Designing a nanobody against the chloroplast ATP synthase epsilon chain

How does a binder grip a mostly helical surface where leucines and phenylalanines lie among glutamines and charged side chains? It has to cover the oily patches without stranding the polar groups beside them. Our target is the chloroplast ATP synthase epsilon chain of Chara vulgaris. Nothing here has been assayed: every structure and every effect on binding is a model's prediction.

The target sequence: MTLNLRIMAPNRIVWNSQTEQIILSTNSGQIGVLKDHTPLLTALDIGVIKIRIDSKWTTMALMGGFAMIDSNQVTILVNEAEEGNQIDLKNAQENFQLTQQSLLQAKSKKQIIEAKLAFKRAKARLEAISMIS

The starting nanobody, our first parent: AVQLQASGGGFVQPGGSLRLSCAASGFIAFLYDMGWFRQAPGKEREFVSYISGFGGTTYYEDSVKGRFTISRDNSKNTVYLQMNSLRAEDTATYYCAAQFPALYPSLYKEMDYWGQGTQVTVSS

Backbone model:
Amino acid sequence: MTLNLRIMAPNRIVWNSQTEQIILSTNSGQIGVLKDHTPLLTALDIGVIKIRIDSKWTTMALMGGFAMIDSNQVTILVNEAEEGNQIDLKNAQENFQLTQQSLLQAKSKKQIIEAKLAFKRAKARLEAISMIS
Amino acid sequence: AVQLQASGGGFVQPGGSLRLSCAASGFIAFLYDMGWFRQAPGKEREFVSYISGFGGTTYYEDSVKGRFTISRDNSKNTVYLQMNSLRAEDTATYYCAAQFPALYPSLYKEMDYWGQGTQVTVSS
């Protein structure tokens, strides 16, 4: 294992481990991080992070933030993060369907913007729990 | 890793039946839109059948409607295609594919994950 990963929210460390690989969701797409990745500072989109340890993947939902990569140290700063295995599946399913319905029914510019954000957050949470390591 | 493993193909006479299986690993299949596509030699890949995540709404290409049935067994994380009344024109490599649910379930050729396919040959 060749990367040191730390994911931090304002009041706690969410994740701290050595990892083999990380897949991040950025505003320009997904990027993969392996050992000896060039230095990078990037904004993260609302989406999932995938973390590989011992050839097994763990997925977390991240509600946006920043990633700093340097010298095999990966530091991720987020406002909110949820590990997939801690998300209630039934709640995530219901919320995804409700936000999808709200987005399809949104009419005003304000309603559309708010509905898209809610859907994106709900999708990230459901996707995180849908992955099996 | 995410994997889709298609199986159940083979040789069959016209009018015969086959059941294809698509076993999913690496994700909870019932949360995903899943479908079957086929490609005959020299032709583009075409949509065959689709089952939506959650509620399991099913869709079929007109040429297979009434003959093919898509289904899901959540306990086995597996999707099936029951193919009845097979015809020579059904001869193709059949691929299973999965996509995390989108706002509209219409992006058949842009699925997130693809299996390796299984050959179906209908010959008299």

Numbering runs sequentially along each chain rather than by an antibody scheme. Each candidate is compared with the parent, the best design so far.

1. Does mutating Leu103 to Val in the binder's CDR3 improve the fit? No, predicted binding worsens, and the parent stays. The leucine rests against target Leu103 and Leu104, whereas the valine candidate cannot be placed reliably. The shorter, branched side chain may fit poorly in the loop as it stands.

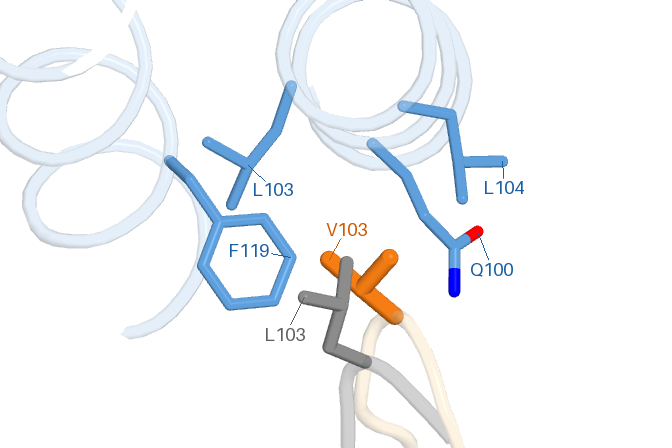
Binder Leu103 to Val, with the old side chain gray, the new one orange, and target Gln100, Leu103, Leu104 and Phe119 blue. Each close-up shows one of several predicted models, with close polar atoms joined by dashes; the text follows the consensus of the predictions, so the two can differ.

2. With Phe27 to Met, Phe30 to Tyr, Leu31 to His and Tyr32 to His in CDR1, is the binder tighter or looser? Looser, the model predicts, and its position becomes uncertain. In the parent, which we keep, Leu31 meets target Leu89, Gln93, Leu126 and Ser130, and binder Tyr32 hydrogen-bonds to that serine. Polar histidines may serve poorly here, though no mutation is isolated.

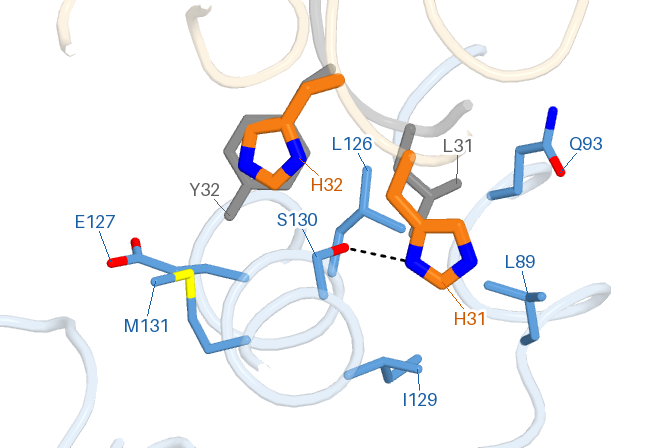
Binder Leu31 to His and Tyr32 to His, near target Leu89, Gln93, Leu126 and Ser130.

3. If we mutate Gln99 to Ala in CDR3, would you expect a stronger or weaker binder? Neither; predicted binding is comparable, so the parent stands. Neither residue keeps steady contact with the target. Elsewhere, binder Phe100 gains target Phe96 while binder Leu103 loses target Leu104, perhaps an even trade.

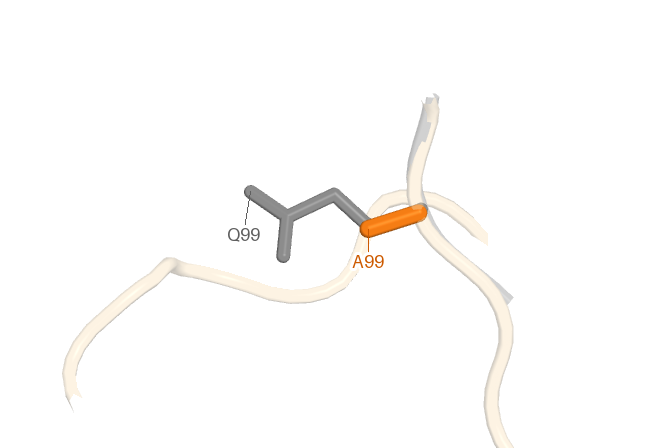
Binder Gln99 to Ala, with no target residue close enough to draw.

4. What does Pro101 to Ile in CDR3 do to complex formation? It is predicted to disfavour it, so proline stays. Proline only grazes target Phe96 and Lys123, yet isoleucine leaves no dependable binding geometry. The ring probably helps shape the loop.

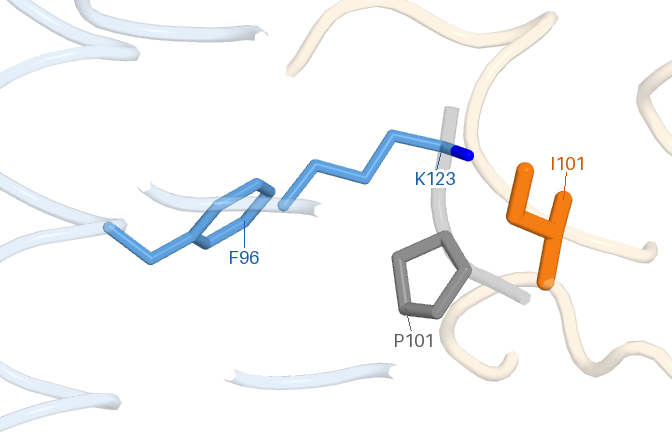
Binder Pro101 to Ile, beside target Phe96 and Lys123.

5. Are binder Phe27 to Leu, Leu31 to Asn, Phe54 to Leu and Phe100 to Tyr together a gain, a loss or neutral? A predicted loss, and we discard them. The parent's Leu31, Phe54 and Phe100 converge on target Leu126, while this candidate's placement is doubtful. Making that cluster more polar may be the cost, but we cannot blame one mutation.

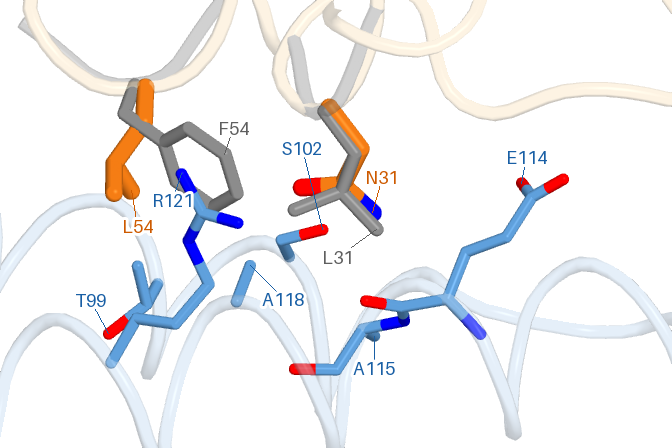
Binder Leu31 to Asn and Phe54 to Leu, with the old binder laid onto the new pose near target Thr99, Ser102, Glu114 and Arg121.

6. Does binder Phe100 to Ser improve complementarity? No, modelled binding worsens, and phenylalanine stays. Its ring lies against target Lys123, Leu126 and Glu127; with serine, no convincing complex emerges. Even charged side chains offer hydrocarbon stems, which serine is probably too small and polar to cover.

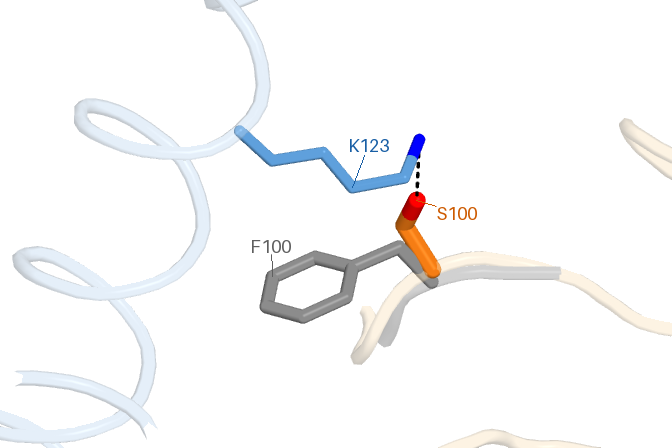
Binder Phe100 to Ser, with the old binder laid onto the new pose near target Lys123.

7. Does Tyr104 to Leu in CDR3 make a tighter or looser binder? Neither; predicted affinity roughly matches the parent, which we retain. Tyrosine touches target Leu104, while leucine finds no steady partner, suggesting that contact is dispensable. Binder Phe100 also gains target Phe96, and binder Leu31 loses target Leu89 and Leu126.

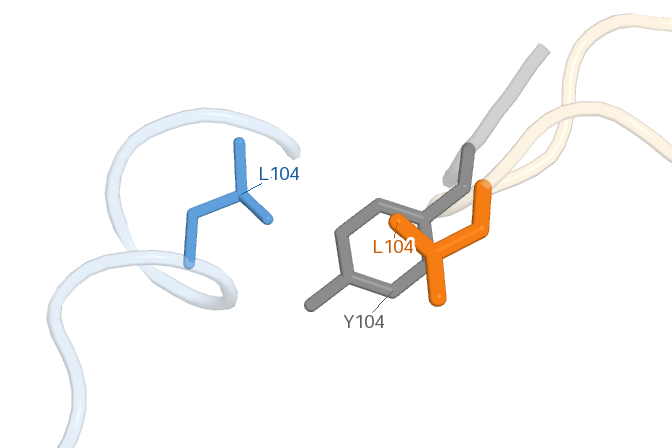
Binder Tyr104 to Leu, beside target Leu104.

8. Would Gln99 to Glu, Leu103 to Val, Tyr108 to Gly and Lys109 to Gly in CDR3 make a stronger or weaker binder? Weaker, by prediction, so the parent remains. Of these positions only Leu103 steadily touches the target, and the candidate has no trustworthy placement. The valine may hurt as before, or two glycines may slacken the loop.

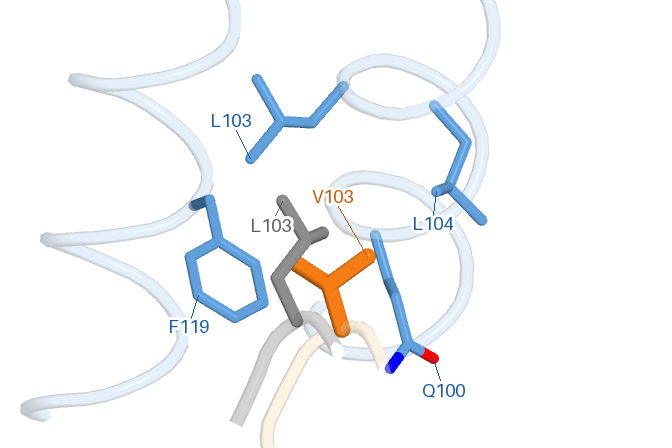
Binder Leu103 to Val, among target Gln100, Leu103, Leu104 and Phe119.

9. How do Ala102 to Gly and Leu103 to Val in CDR3 affect complex formation? It is predicted to be favoured, and this becomes the parent. Gly102 keeps the backbone hydrogen bond to target Gln100, while the valine holds target Leu103 and Leu104 and adds Phe119. Binder Phe54 gains target Gln97 and binder Tyr113 hydrogen-bonds to target Lys50, though binder Leu31 loses target Leu89. Since valine alone fares worse, glycine plausibly gives the backbone freedom to seat it.

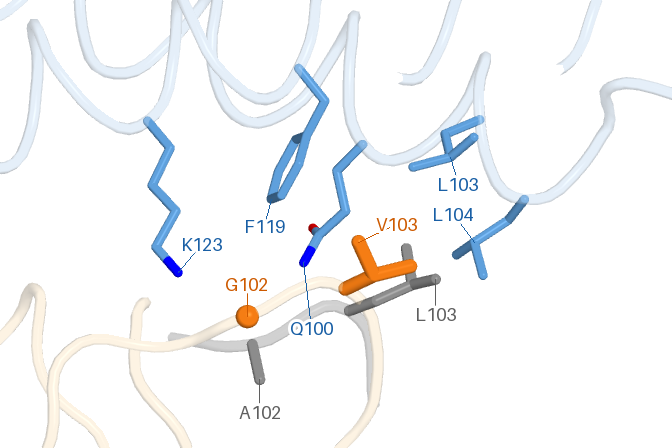
Binder Ala102 to Gly and Leu103 to Val, near target Gln100, Leu103, Leu104 and Phe119.

10. How would you label binder Phe30 to Ser, Ser52 to Thr, Ser106 to Asp and Tyr108 to Gly: gain, loss or neutral? A computed gain, and all four carry forward. In the parent, Phe30 merely brushes target Gln93, and none of the new residues makes steady contact. The contacts do not explain this result.

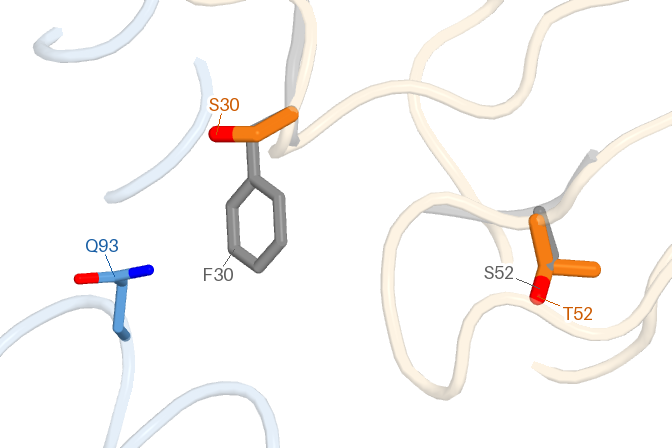
Binder Phe30 to Ser and Ser52 to Thr, with target Gln93.

11. Does Gly26 to Phe in CDR1 improve the fit? No, predicted binding is far worse, and glycine stays. It lightly touches target Ser130, Met131 and Ile132, whereas phenylalanine leaves the complex ill defined. The ring may lack room, or the backbone may need glycine's unusual angles.

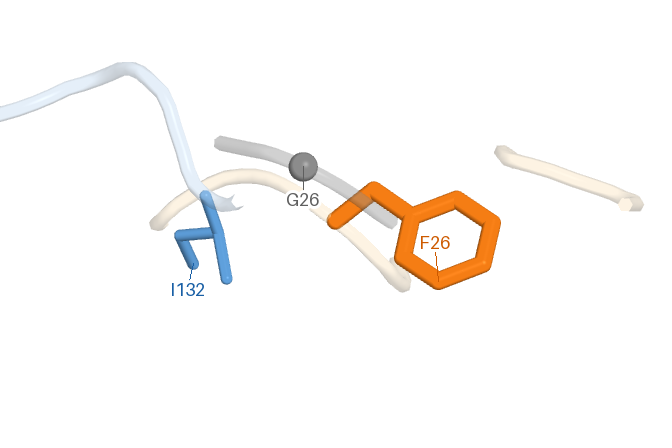
Binder Gly26 to Phe, beside target Ile132.

12. With Tyr32 to Trp in CDR1, is the binder tighter or looser? Slightly tighter in the model, giving a new parent. Tryptophan preserves the hydrogen bond to target Ser130 while its packing shifts from that serine to target Met131. The broader ring may suit methionine's nonpolar side chain.

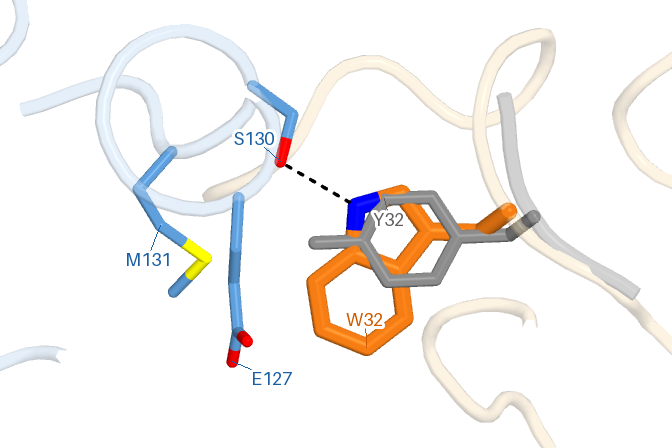
Binder Tyr32 to Trp, near target Glu127, Ser130 and Met131.

13. Would Ala29 to Phe in CDR1, with Phe54 to Leu and Gly55 to Asp in CDR2, give a stronger or weaker binder? Stronger, the model predicts, and all three join the parent. Yet Phe54 lies against target Phe96, Gln97 and Leu126, while its replacement only skims target Gln97 and Gln100. Binder positions 29 and 55 make no steady contact before or after, and binder Asp112 now approaches the like-charged target Glu127. These contacts leave the improvement unexplained.

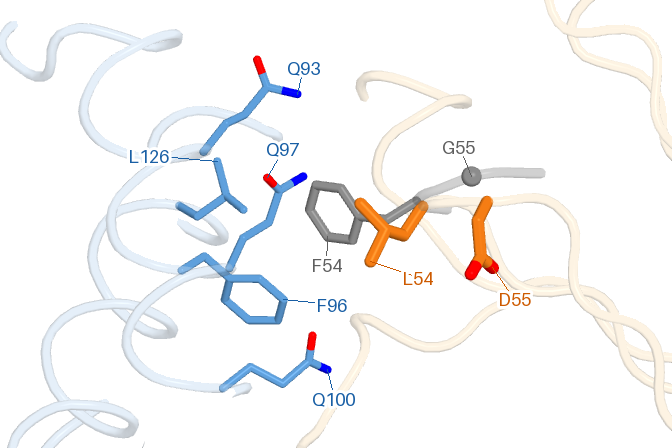
Binder Phe54 to Leu and Gly55 to Asp, near target Phe96, Gln97, Gln100 and Leu126.

14. Are binder Trp32 to Tyr, Tyr104 to Glu, Asp106 to Ser and Lys109 to Arg a gain, a loss or neutral? A predicted loss, so the parent stands. Tyr32 keeps the hydrogen bond to target Ser130 but packs against that serine instead of target Met131. Binder Glu104 still meets target Leu104, and the other two positions remain without steady contact. Losing the methionine contact or putting charge beside leucine could each contribute.

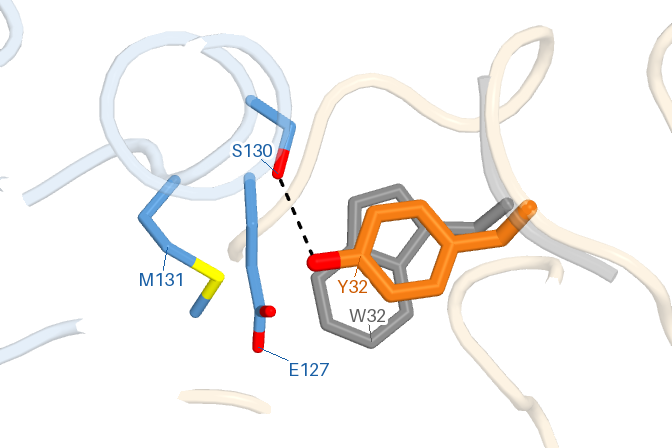
Binder Trp32 to Tyr, near target Glu127, Ser130 and Met131.

Candidate 13 is the best overall, predicted to bind far better than the start, with a confidently modelled interface. It carries Phe29, Ser30, Trp32, Thr52, Leu54, Asp55, Gly102, Val103, Asp106 and Gly108.

Its sequence: AVQLQASGGGFVQPGGSLRLSCAASGFIFSLWDMGWFRQAPGKEREFVSYITGLDGTTYYEDSVKGRFTISRDNSKNTVYLQMNSLRAEDTATYYCAAQFPGVYPDLGKEMDYWGQGTQVTVSS

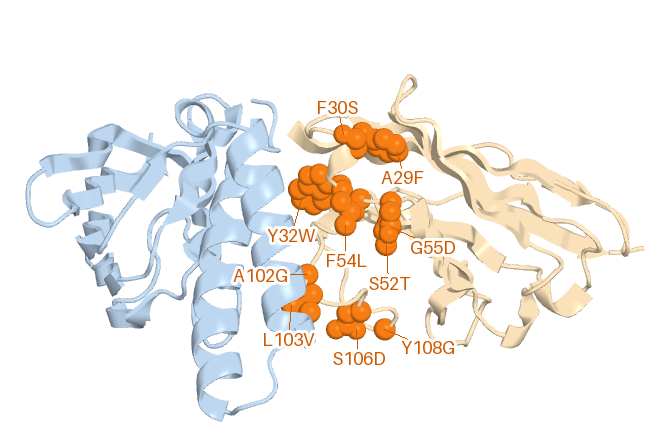
The final complex, with the target pale blue, the binder pale orange and side chains that differ from the start as orange spheres.

So what does this target want? In CDR1, the predictions favour Gly26 and Ile28 making backbone hydrogen bonds to target Ile132 and Ser130, respectively. They favour nonpolar Leu31 against target Leu126 and, slightly, Trp32 bridging target Ser130 and Met131.

In CDR3, they favour aromatic Phe100 across target Phe96, Lys123, Leu126 and Glu127, followed by the binder's rigid Pro101 and flexible Gly102. Binder Val103 then covers target Leu103, Leu104 and Phe119, while the loop's backbone hydrogen-bonds to target Gln100 and binder Tyr113 to target Lys50.

On the binder, the predictions argue against bulk at 26, a small polar residue at 100, isoleucine at 101, and valine at 103 without its neighbouring glycine. Polar residues at 31 also look unfavourable, though we see them only alongside other mutations.